Fitting a nanobody to a bacterial RimI-like acetylase

This site on a bacterial ribosomal protein S18 acetylase RimI-like enzyme mixes aromatic rings, acidic side chains and a partly hydrophobic tail. A binder must cover the greasy surfaces without stranding polar groups away from water. All structures and binding outcomes here are computed rather than measured.

Target: MIRPYKPADKEILLKIFNLNIPIFFDKNEIEDFEKYLDQNAQTYLTVEVDNTIVGGTGYYINEKDASGRITWIFFDPSYSGKGLGKQSVEHCLKILSKDKRVEKLIVITSQLTYKFFEKFYFNIHRIEKNYWGGGGGGGGGGGLDLYEMEMSNEEKSAADNHNSVPLINL

Starting nanobody: EVQLVESGGGLVQPGGSLRLSCAASGFTISSHAVSWVRQAPGKGLEWIGRIIPGGSTYYNPSLKSLVTISRDNSKNTLYLQMNSLRAEDTATYYCAREFSPYWPGAYWGQGTTVTVSS

This is the structural model for those sequences.
């Protein structure tokens, strides 16, 4: 069900990613995901049901902040309610928990999905409202907020996150 | 190809002001978060602040009163306004476009040097 990504999966995964736009991802993110698959997919995982590719998830370790991260997690919406998200998060957590470099776990999500990650003991660390834009337009409704969530060391304050340092690997 | 080119550096007197520019090509300046970062001689990188695609700005708390980040989408350009400059603001100033909110790293410009000296 969960296996390493291979280059032959790319076209199918990009089609599935696009099904998650605009509800779960902004349209500008598809180029970023494609570049990620081309250049950084060593730890990306393809999720299958009955030999059909239905989505993916990745993880990585950022040694500079000692974090393990779950990233680029998405599924074909027609496969919702099958526990694929739970299985994928559990798979990534099992890998990351064994790595001695990991002192904290991070996932980036939205206002639509953060409660799912709370079930895995992730807590909101910061929120950036209307991160991708589109929330100020007439009649169109709000854009996606960025929710950074963290597990372990949850003694961190729920302080205003307007001053958070971004992921530019300083 | 994603490129960022900083300009507007130079010599300025203490108490002076300076506006730096970051011209972007190969992407739309409002599609990704872009940061200003500086490096003083012999020191590490210091994050100044950033603008996100939605237009909100965020600042290093120690610098917030001295700097303003803005963006002109019609020119595909990011700006850093610096006021009340001090000798300790002498540094090379970089703009950096984040890859994404999910993956670390950035595309970096070459930097522009600011010297604050009487």
């Amino acid at each position: 069900m969960i296996r390493p990504y291979k280059p032959a999966d790319k076209e199918i995964l990009l089609k599935i990613f696009n099904l998650n736009i605009p509800i779960f991802f902004d349209k500008n993110e598809i180029e970023d995901f494609e570049k990620y698959l081309d250049q950084n997919a060593q730890t990306y995982l393809t999720v299958e049901v009955d030999n059909t590719i239905v989505g993916g998830t990745g993880y990585y370790i950022n040694e500079k902040d000692a974090s393990g991260r779950i990233t680029w997690i998405f599924f074909d919406p027609s496969y919702s309610g099958k526990g694929l998200g739970k299985q994928s998060v559990e798979h990534c957590l099992k890998i990351l928990s064994k790595d001695k470099r990991v002192e904290k776990l991070i996932v980036i999500t939205s206002q639509l999905t953060y409660k799912f990650f709370e079930k895995f003991y992730f807590n909101i660390h910061r929120i950036e409202k209307n991160y991708w834009g589109g929330g100020g337009g007439g009649g169109g409704g709000g854009g996606l907020d960025l929710y950074e969530m963290e597990m372990s060391n949850e003694e961190k304050s729920a302080a205003d996150n307007h001053n958070s340092v971004p992921l530019i690997n300083l | 190809e994603v490129q960022l080119v900083e300009s507007g550096g130079g010599l300025v007197q203490p108490g002076g002001s300076l506006r730096l520019s970051c011209a972007a090509s190969g992407f739309t300046i409002s599609s990704h978060a872009v940061s200003w970062v500086r490096q003083a001689p012999g020191k590490g990188l210091e994050w100044i602040g950033r603008i996100i695609p939605g237009g909100s700005t965020y600042y290093n708390p120690s610098l917030k009163s001295l700097v303003t980040i803005s963006r002109d989408n019609s020119k595909n350009t990011l700006y850093l306004q610096m006021n009340s400059l001090r000798a300790e603001d002498t540094a090379t100033y970089y703009c950096a476009r984040e890859f994404s909110p999910y993956w670390p790293g950035a595309y970096w410009g070459q930097g522009t040097t600011v010297t604050v000296s009487s």

Numbering is sequential along each chain, with no antibody scheme applied. Each candidate makes changes to the running best, initially the starting nanobody.

Problem: Which direction does predicted binding move with S35L and G105F?

Solution: Sharply downward. Binder Ser35 in CDR1 and Gly105 in CDR3 both graze the target's tail around Ile168, and enlarging them together leaves no reliable bound structure. Crowding is plausible, but neither change can be blamed alone.

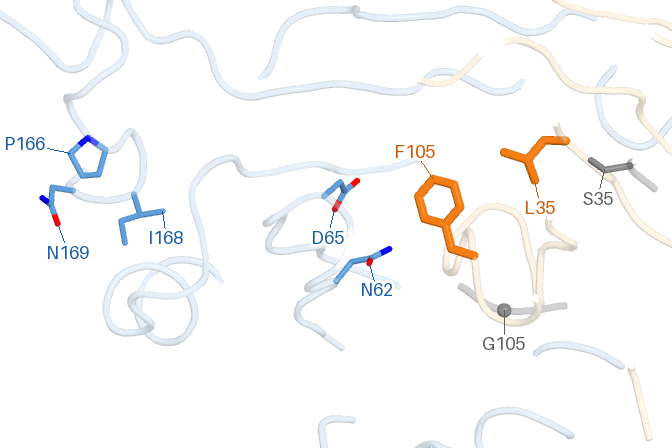
G105F and S35L near target Pro166, Ile168 and Asn169, with old side chains gray, new ones orange and target residues blue. Here and below, any dashes link polar atoms that lie close in one sampled model; only those that persist from model to model count as bonds in the text.

Problem: Explain whether the S31K, Y58W, Y59T candidate gains or loses affinity compared with the running best.

Solution: It loses predicted affinity. In CDR2, Tyr58 rests against target Glu128, whereas tryptophan finds no lasting partner, perhaps because it fits poorly. Binder position 31 still just brushes target Asn28, and position 59 stays unengaged. Binder His32 also loses its hydrogen bond to target Asp32.

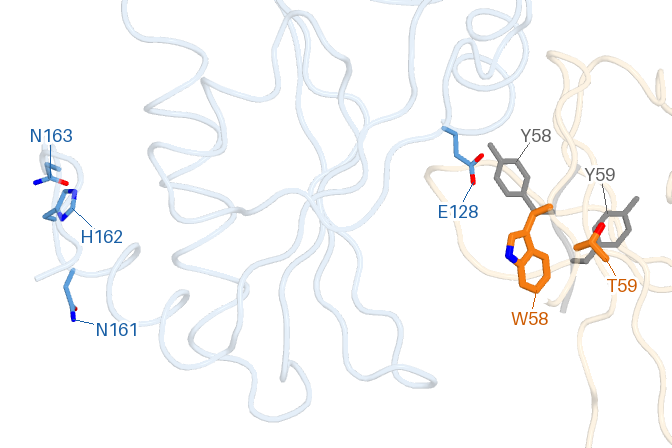
Y58W and Y59T, with target Glu128 and Asn163.

Problem: Say we engineer G54S, W103F and G105R into the binder. Gain, loss, or no real change in binding?

Solution: A large predicted loss. The nanobody shifts, giving up the backbone hydrogen bond from its Gly54 to target Tyr131 and the packing of its Trp103 against target Tyr36, Asn40 and Tyr60. None of the replacements holds a contact. The glycine sites may lack room for these side chains.

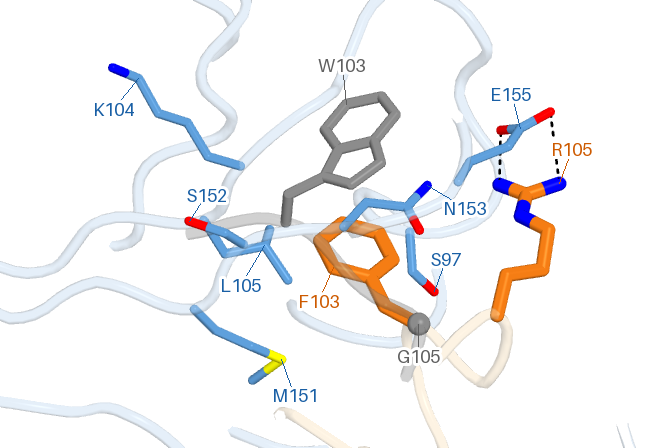
W103F and G105R, with the old binder overlaid on the new pose near target Lys104, Leu105 and Met151.

Problem: Would P53L with S100P make a stronger or a weaker candidate?

Solution: Much weaker, the prediction suggests, with no convincing placement. In the running best, CDR2 Pro53 lies against target Tyr131 and Trp132, and CDR3 Ser100 against target Asp32. Removing one proline and adding another could reshape both loops.

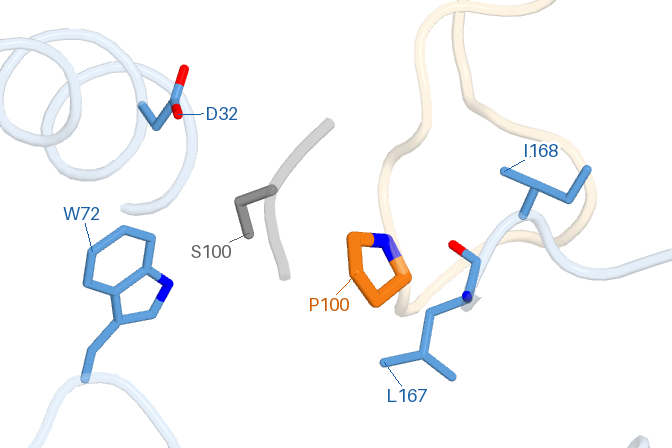
S100P overlaid on the earlier pose, with target Asp32 and Trp72.

Problem: Which direction does binding move with S100R and G105L?

Solution: Far downward, as computed. Arginine might seem a good partner for target Asp32, which binder Ser100 touches, yet no dependable complex emerges. Two bulky replacements may keep CDR3 from seating.

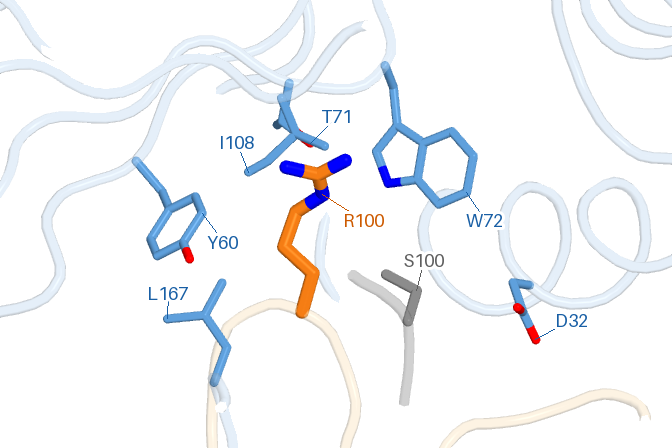
S100R overlaid on the earlier pose, with target Asp32, Tyr60 and Trp72.

Problem: Explain whether the I52L, W103F candidate gains or loses affinity.

Solution: It gains predicted affinity and becomes the running best. In CDR2, Leu52 keeps isoleucine's contact with target Tyr131 and also reaches target Glu128. In CDR3, Phe103 meets the same target residues as tryptophan, so a smaller ring appears sufficient. Binder Phe99 now settles against target Asp32 and Tyr36, and binder Tyr58 hydrogen-bonds to target Glu128, which loses its salt bridge with binder Arg50. Either change could underlie the gain.

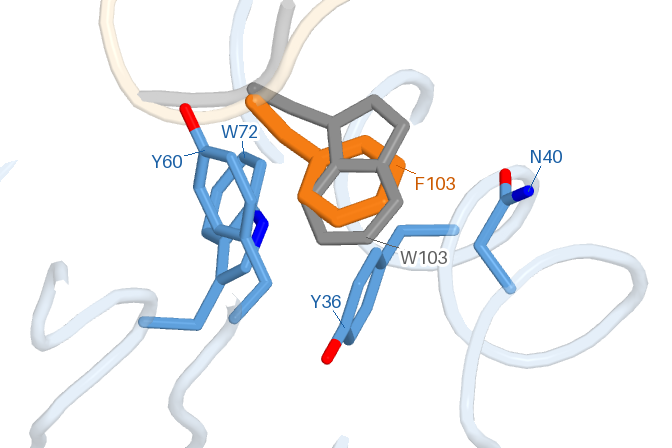
W103F beside target Tyr36, Asn40 and Tyr60.

Problem: Say we introduce T57I, Y102H and P104E. Gain, loss, or no real change?

Solution: A predicted gain, and all three changes carry forward. In CDR3, His102 preserves tyrosine's hydrogen bond to target Glu29 and adds one through its backbone to target Thr71, though it leaves target Trp132. Binder Glu104 bonds to target Asn62 and, through its backbone, to target Tyr60, where proline only packed. Better polar pairing may explain the result, since binder position 57 has no lasting contact before or after.

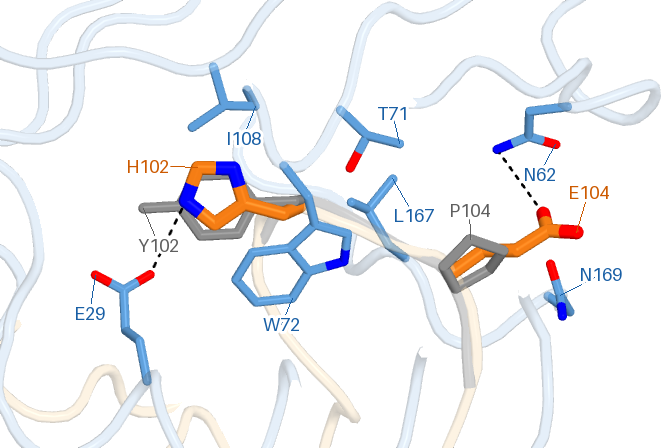
Y102H and P104E among target Glu29, Asn62, Thr71 and Trp72.

Problem: Would S35R, F103P and E104D make a stronger or a weaker candidate?

Solution: Far weaker in the prediction, with no credible binding arrangement. Proline removes the ring facing target Tyr36 and Tyr60, aspartate shortens the reach toward target Asn62, and arginine brings charge near hydrophobic target Pro166 and Ile168. Any of these could hurt.

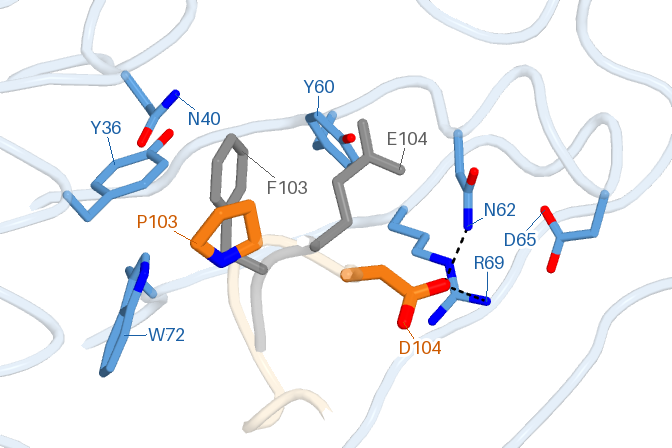
E104D and F103P near target Tyr36, Tyr60 and Asn62.

Problem: Which direction does predicted binding move with Y58F and S100I?

Solution: Steeply downward, and the bound structure becomes uncertain. Phenylalanine lacks the hydroxyl that binder Tyr58 offers target Glu128, while branched isoleucine may crowd the spot where binder Ser100 meets target Asp32 and Trp72.

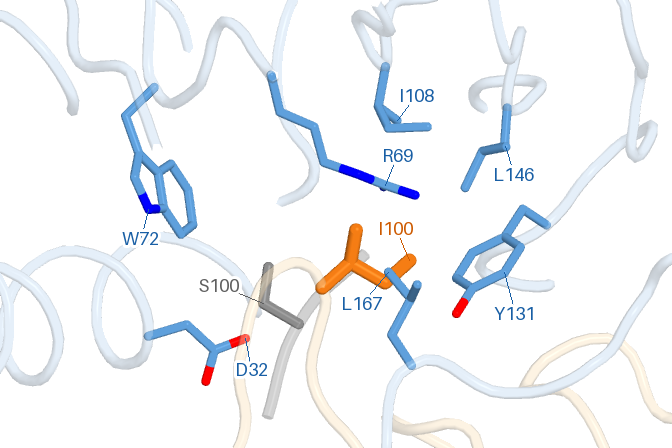
S100I overlaid on the earlier pose, with target Asp32 and Trp72.

Problem: Explain whether the R50L, P53D candidate gains or loses affinity.

Solution: It is predicted to lose a great deal, and cannot be placed reliably. In CDR2, Arg50 touches target Pro166 but sits near the like charge of target Arg126. Any relief from removing that repulsion seems outweighed, perhaps by lost packing or by setting aspartate against target Tyr131 and Trp132.

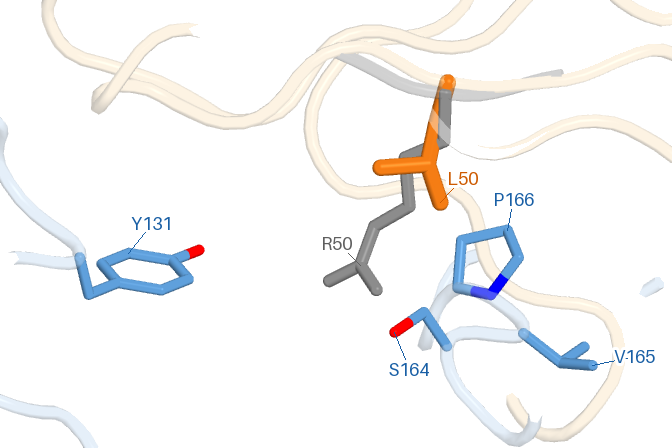
R50L overlaid on the earlier pose, with target Tyr131, Ser164 and Pro166.

Problem: Say we build in H32Y and G54S. Gain, loss, or no real change?

Solution: A heavy computed loss, leaving no trustworthy complex. In the running best, His32 of CDR1 hydrogen-bonds to target Asp32, and binder Gly54 pairs backbone to backbone with target Tyr131. Tyrosine may be too long for the first bond, and serine may disfavor the backbone shape behind the second.

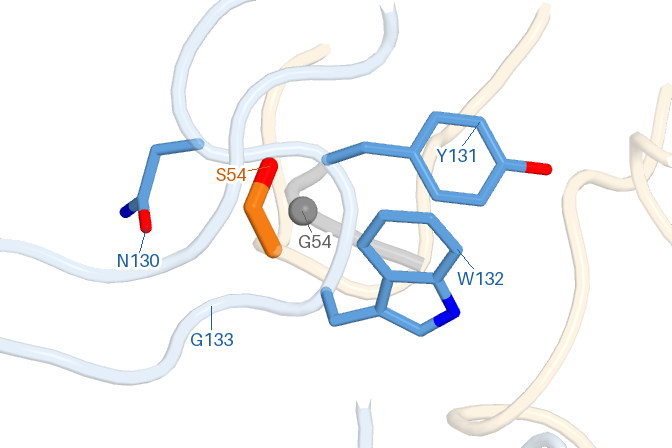
G54S beside target Asn130, Tyr131, Trp132 and Gly133.

Problem: Would Y58L with F103M make a stronger or a weaker candidate?

Solution: Much weaker, as modelled. Binder Leu58 loses tyrosine's hold on target Glu128 and Ser164, while binder Met103 keeps target Tyr36 but misses Asn40 and Tyr60. Framework contacts with the target's tail also slip. Hydrophobicity alone seems a poor substitute for these rings.

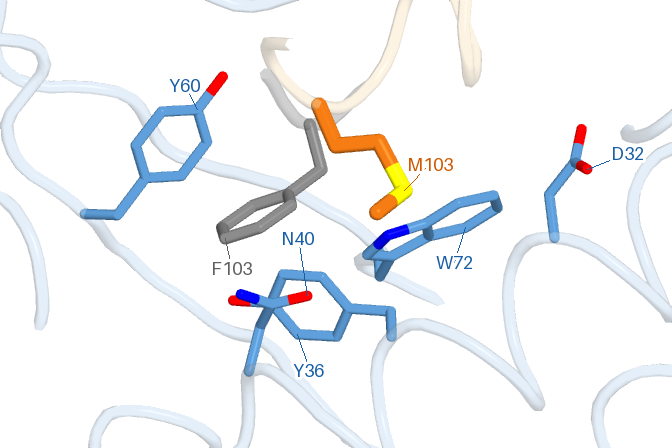
F103M with target Tyr36, Asn40 and Tyr60.

Problem: Which direction does binding move with G54A, Y58T and S100A?

Solution: Far downward, by prediction. Binder Ala54 loses the backbone bond to target Tyr131, and binder Thr58 no longer engages target Glu128. Binder Ala100 still touches target Asp32 and Trp72, so suspicion falls mainly on the CDR2 changes.

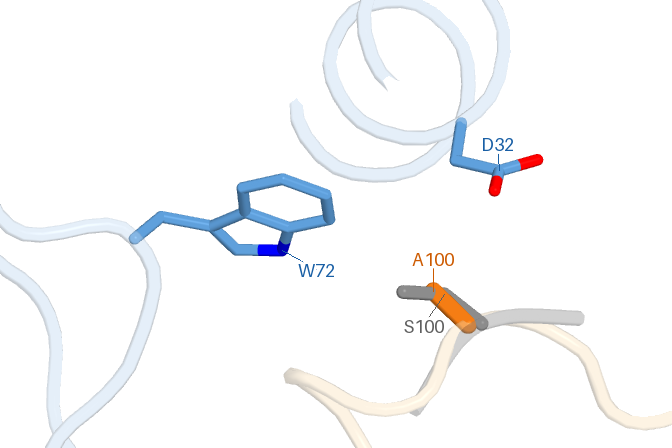
S100A beside target Asp32 and Trp72.

Problem: Explain whether the S35L, S56N candidate gains or loses affinity.

Solution: It gains predicted affinity, and both changes join the running best. Binder Leu35 nestles against target Pro166 and Ile168, nonpolar residues that serine only skims. In CDR2, Asn56 keeps serine's hydrogen bond to target Glu128. Binder Glu104 trades its bond with target Asn62 for one to the backbone of target Asn169. Tighter packing on the tail is a plausible cause, and leucine's fit here points to G105F, alone or in combination, as the first candidate's trouble.

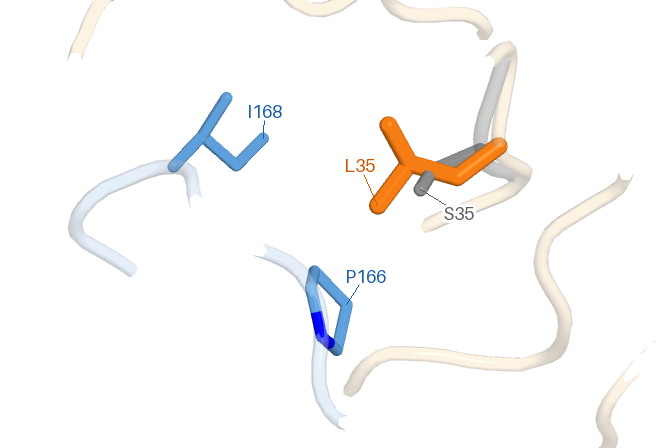
S35L beside target Pro166 and Ile168.

Problem: Say we engineer in L52I and E104P. Gain, loss, or no real change?

Solution: No real change is predicted, so the running best stands. Binder Ile52 touches target Glu128 and Tyr131 just as leucine does. Binder Pro104 still meets target Tyr60 but forfeits glutamate's hydrogen bonds. Target Glu128 loses its bonds to binder Asn56 and Tyr58 while regaining the salt bridge with binder Arg50. The contacts do not fully explain the tie.

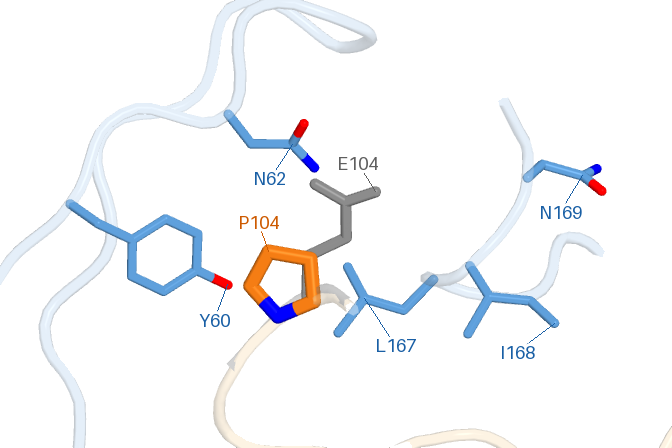
E104P near target Tyr60, Ile168 and Asn169.

The best design overall carries S35L, I52L, S56N, T57I, Y102H, W103F and P104E. It is predicted to bind far better than the start, with a confidently modelled interface.

Final nanobody: EVQLVESGGGLVQPGGSLRLSCAASGFTISSHAVLWVRQAPGKGLEWIGRILPGGNIYYNPSLKSLVTISRDNSKNTLYLQMNSLRAEDTATYYCAREFSPHFEGAYWGQGTTVTVSS

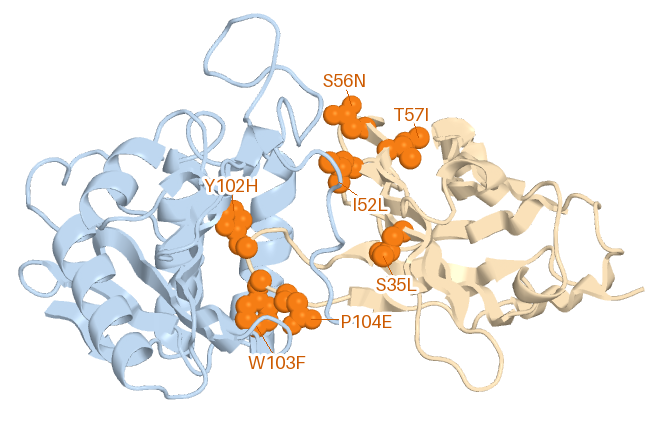
The final complex, with the target pale blue, the binder pale orange and side chains that differ from the start as orange spheres.

What does this target want? Because every candidate combines changes, each preference is an inference. In CDR3, the predictions favor an aromatic ring such as Phe103 against target Tyr36 and Tyr60, a hydrogen-bonding ring such as His102 toward target Glu29, and small Ser100 beside target Asp32 and Trp72. In CDR2, they favor keeping Pro53 and Gly54 against target Tyr131, Tyr58 against target Glu128, and Arg50 beside target Pro166. In CDR1, His32 supplies a polar partner for target Asp32. The target's tail, from Pro166 to Leu170, suits the hydrophobic bed formed by binder Leu35 and framework Val37, Trp47 and Trp108.

Binder positions 52 and 104 appear more forgiving, since restoring both starting residues leaves predicted binding about level. The predictions disfavor combinations that replace binder Gly54 or Gly105, exchange Pro53 or Tyr58, put bulk at position 100, or strip the aromatic ring from position 103.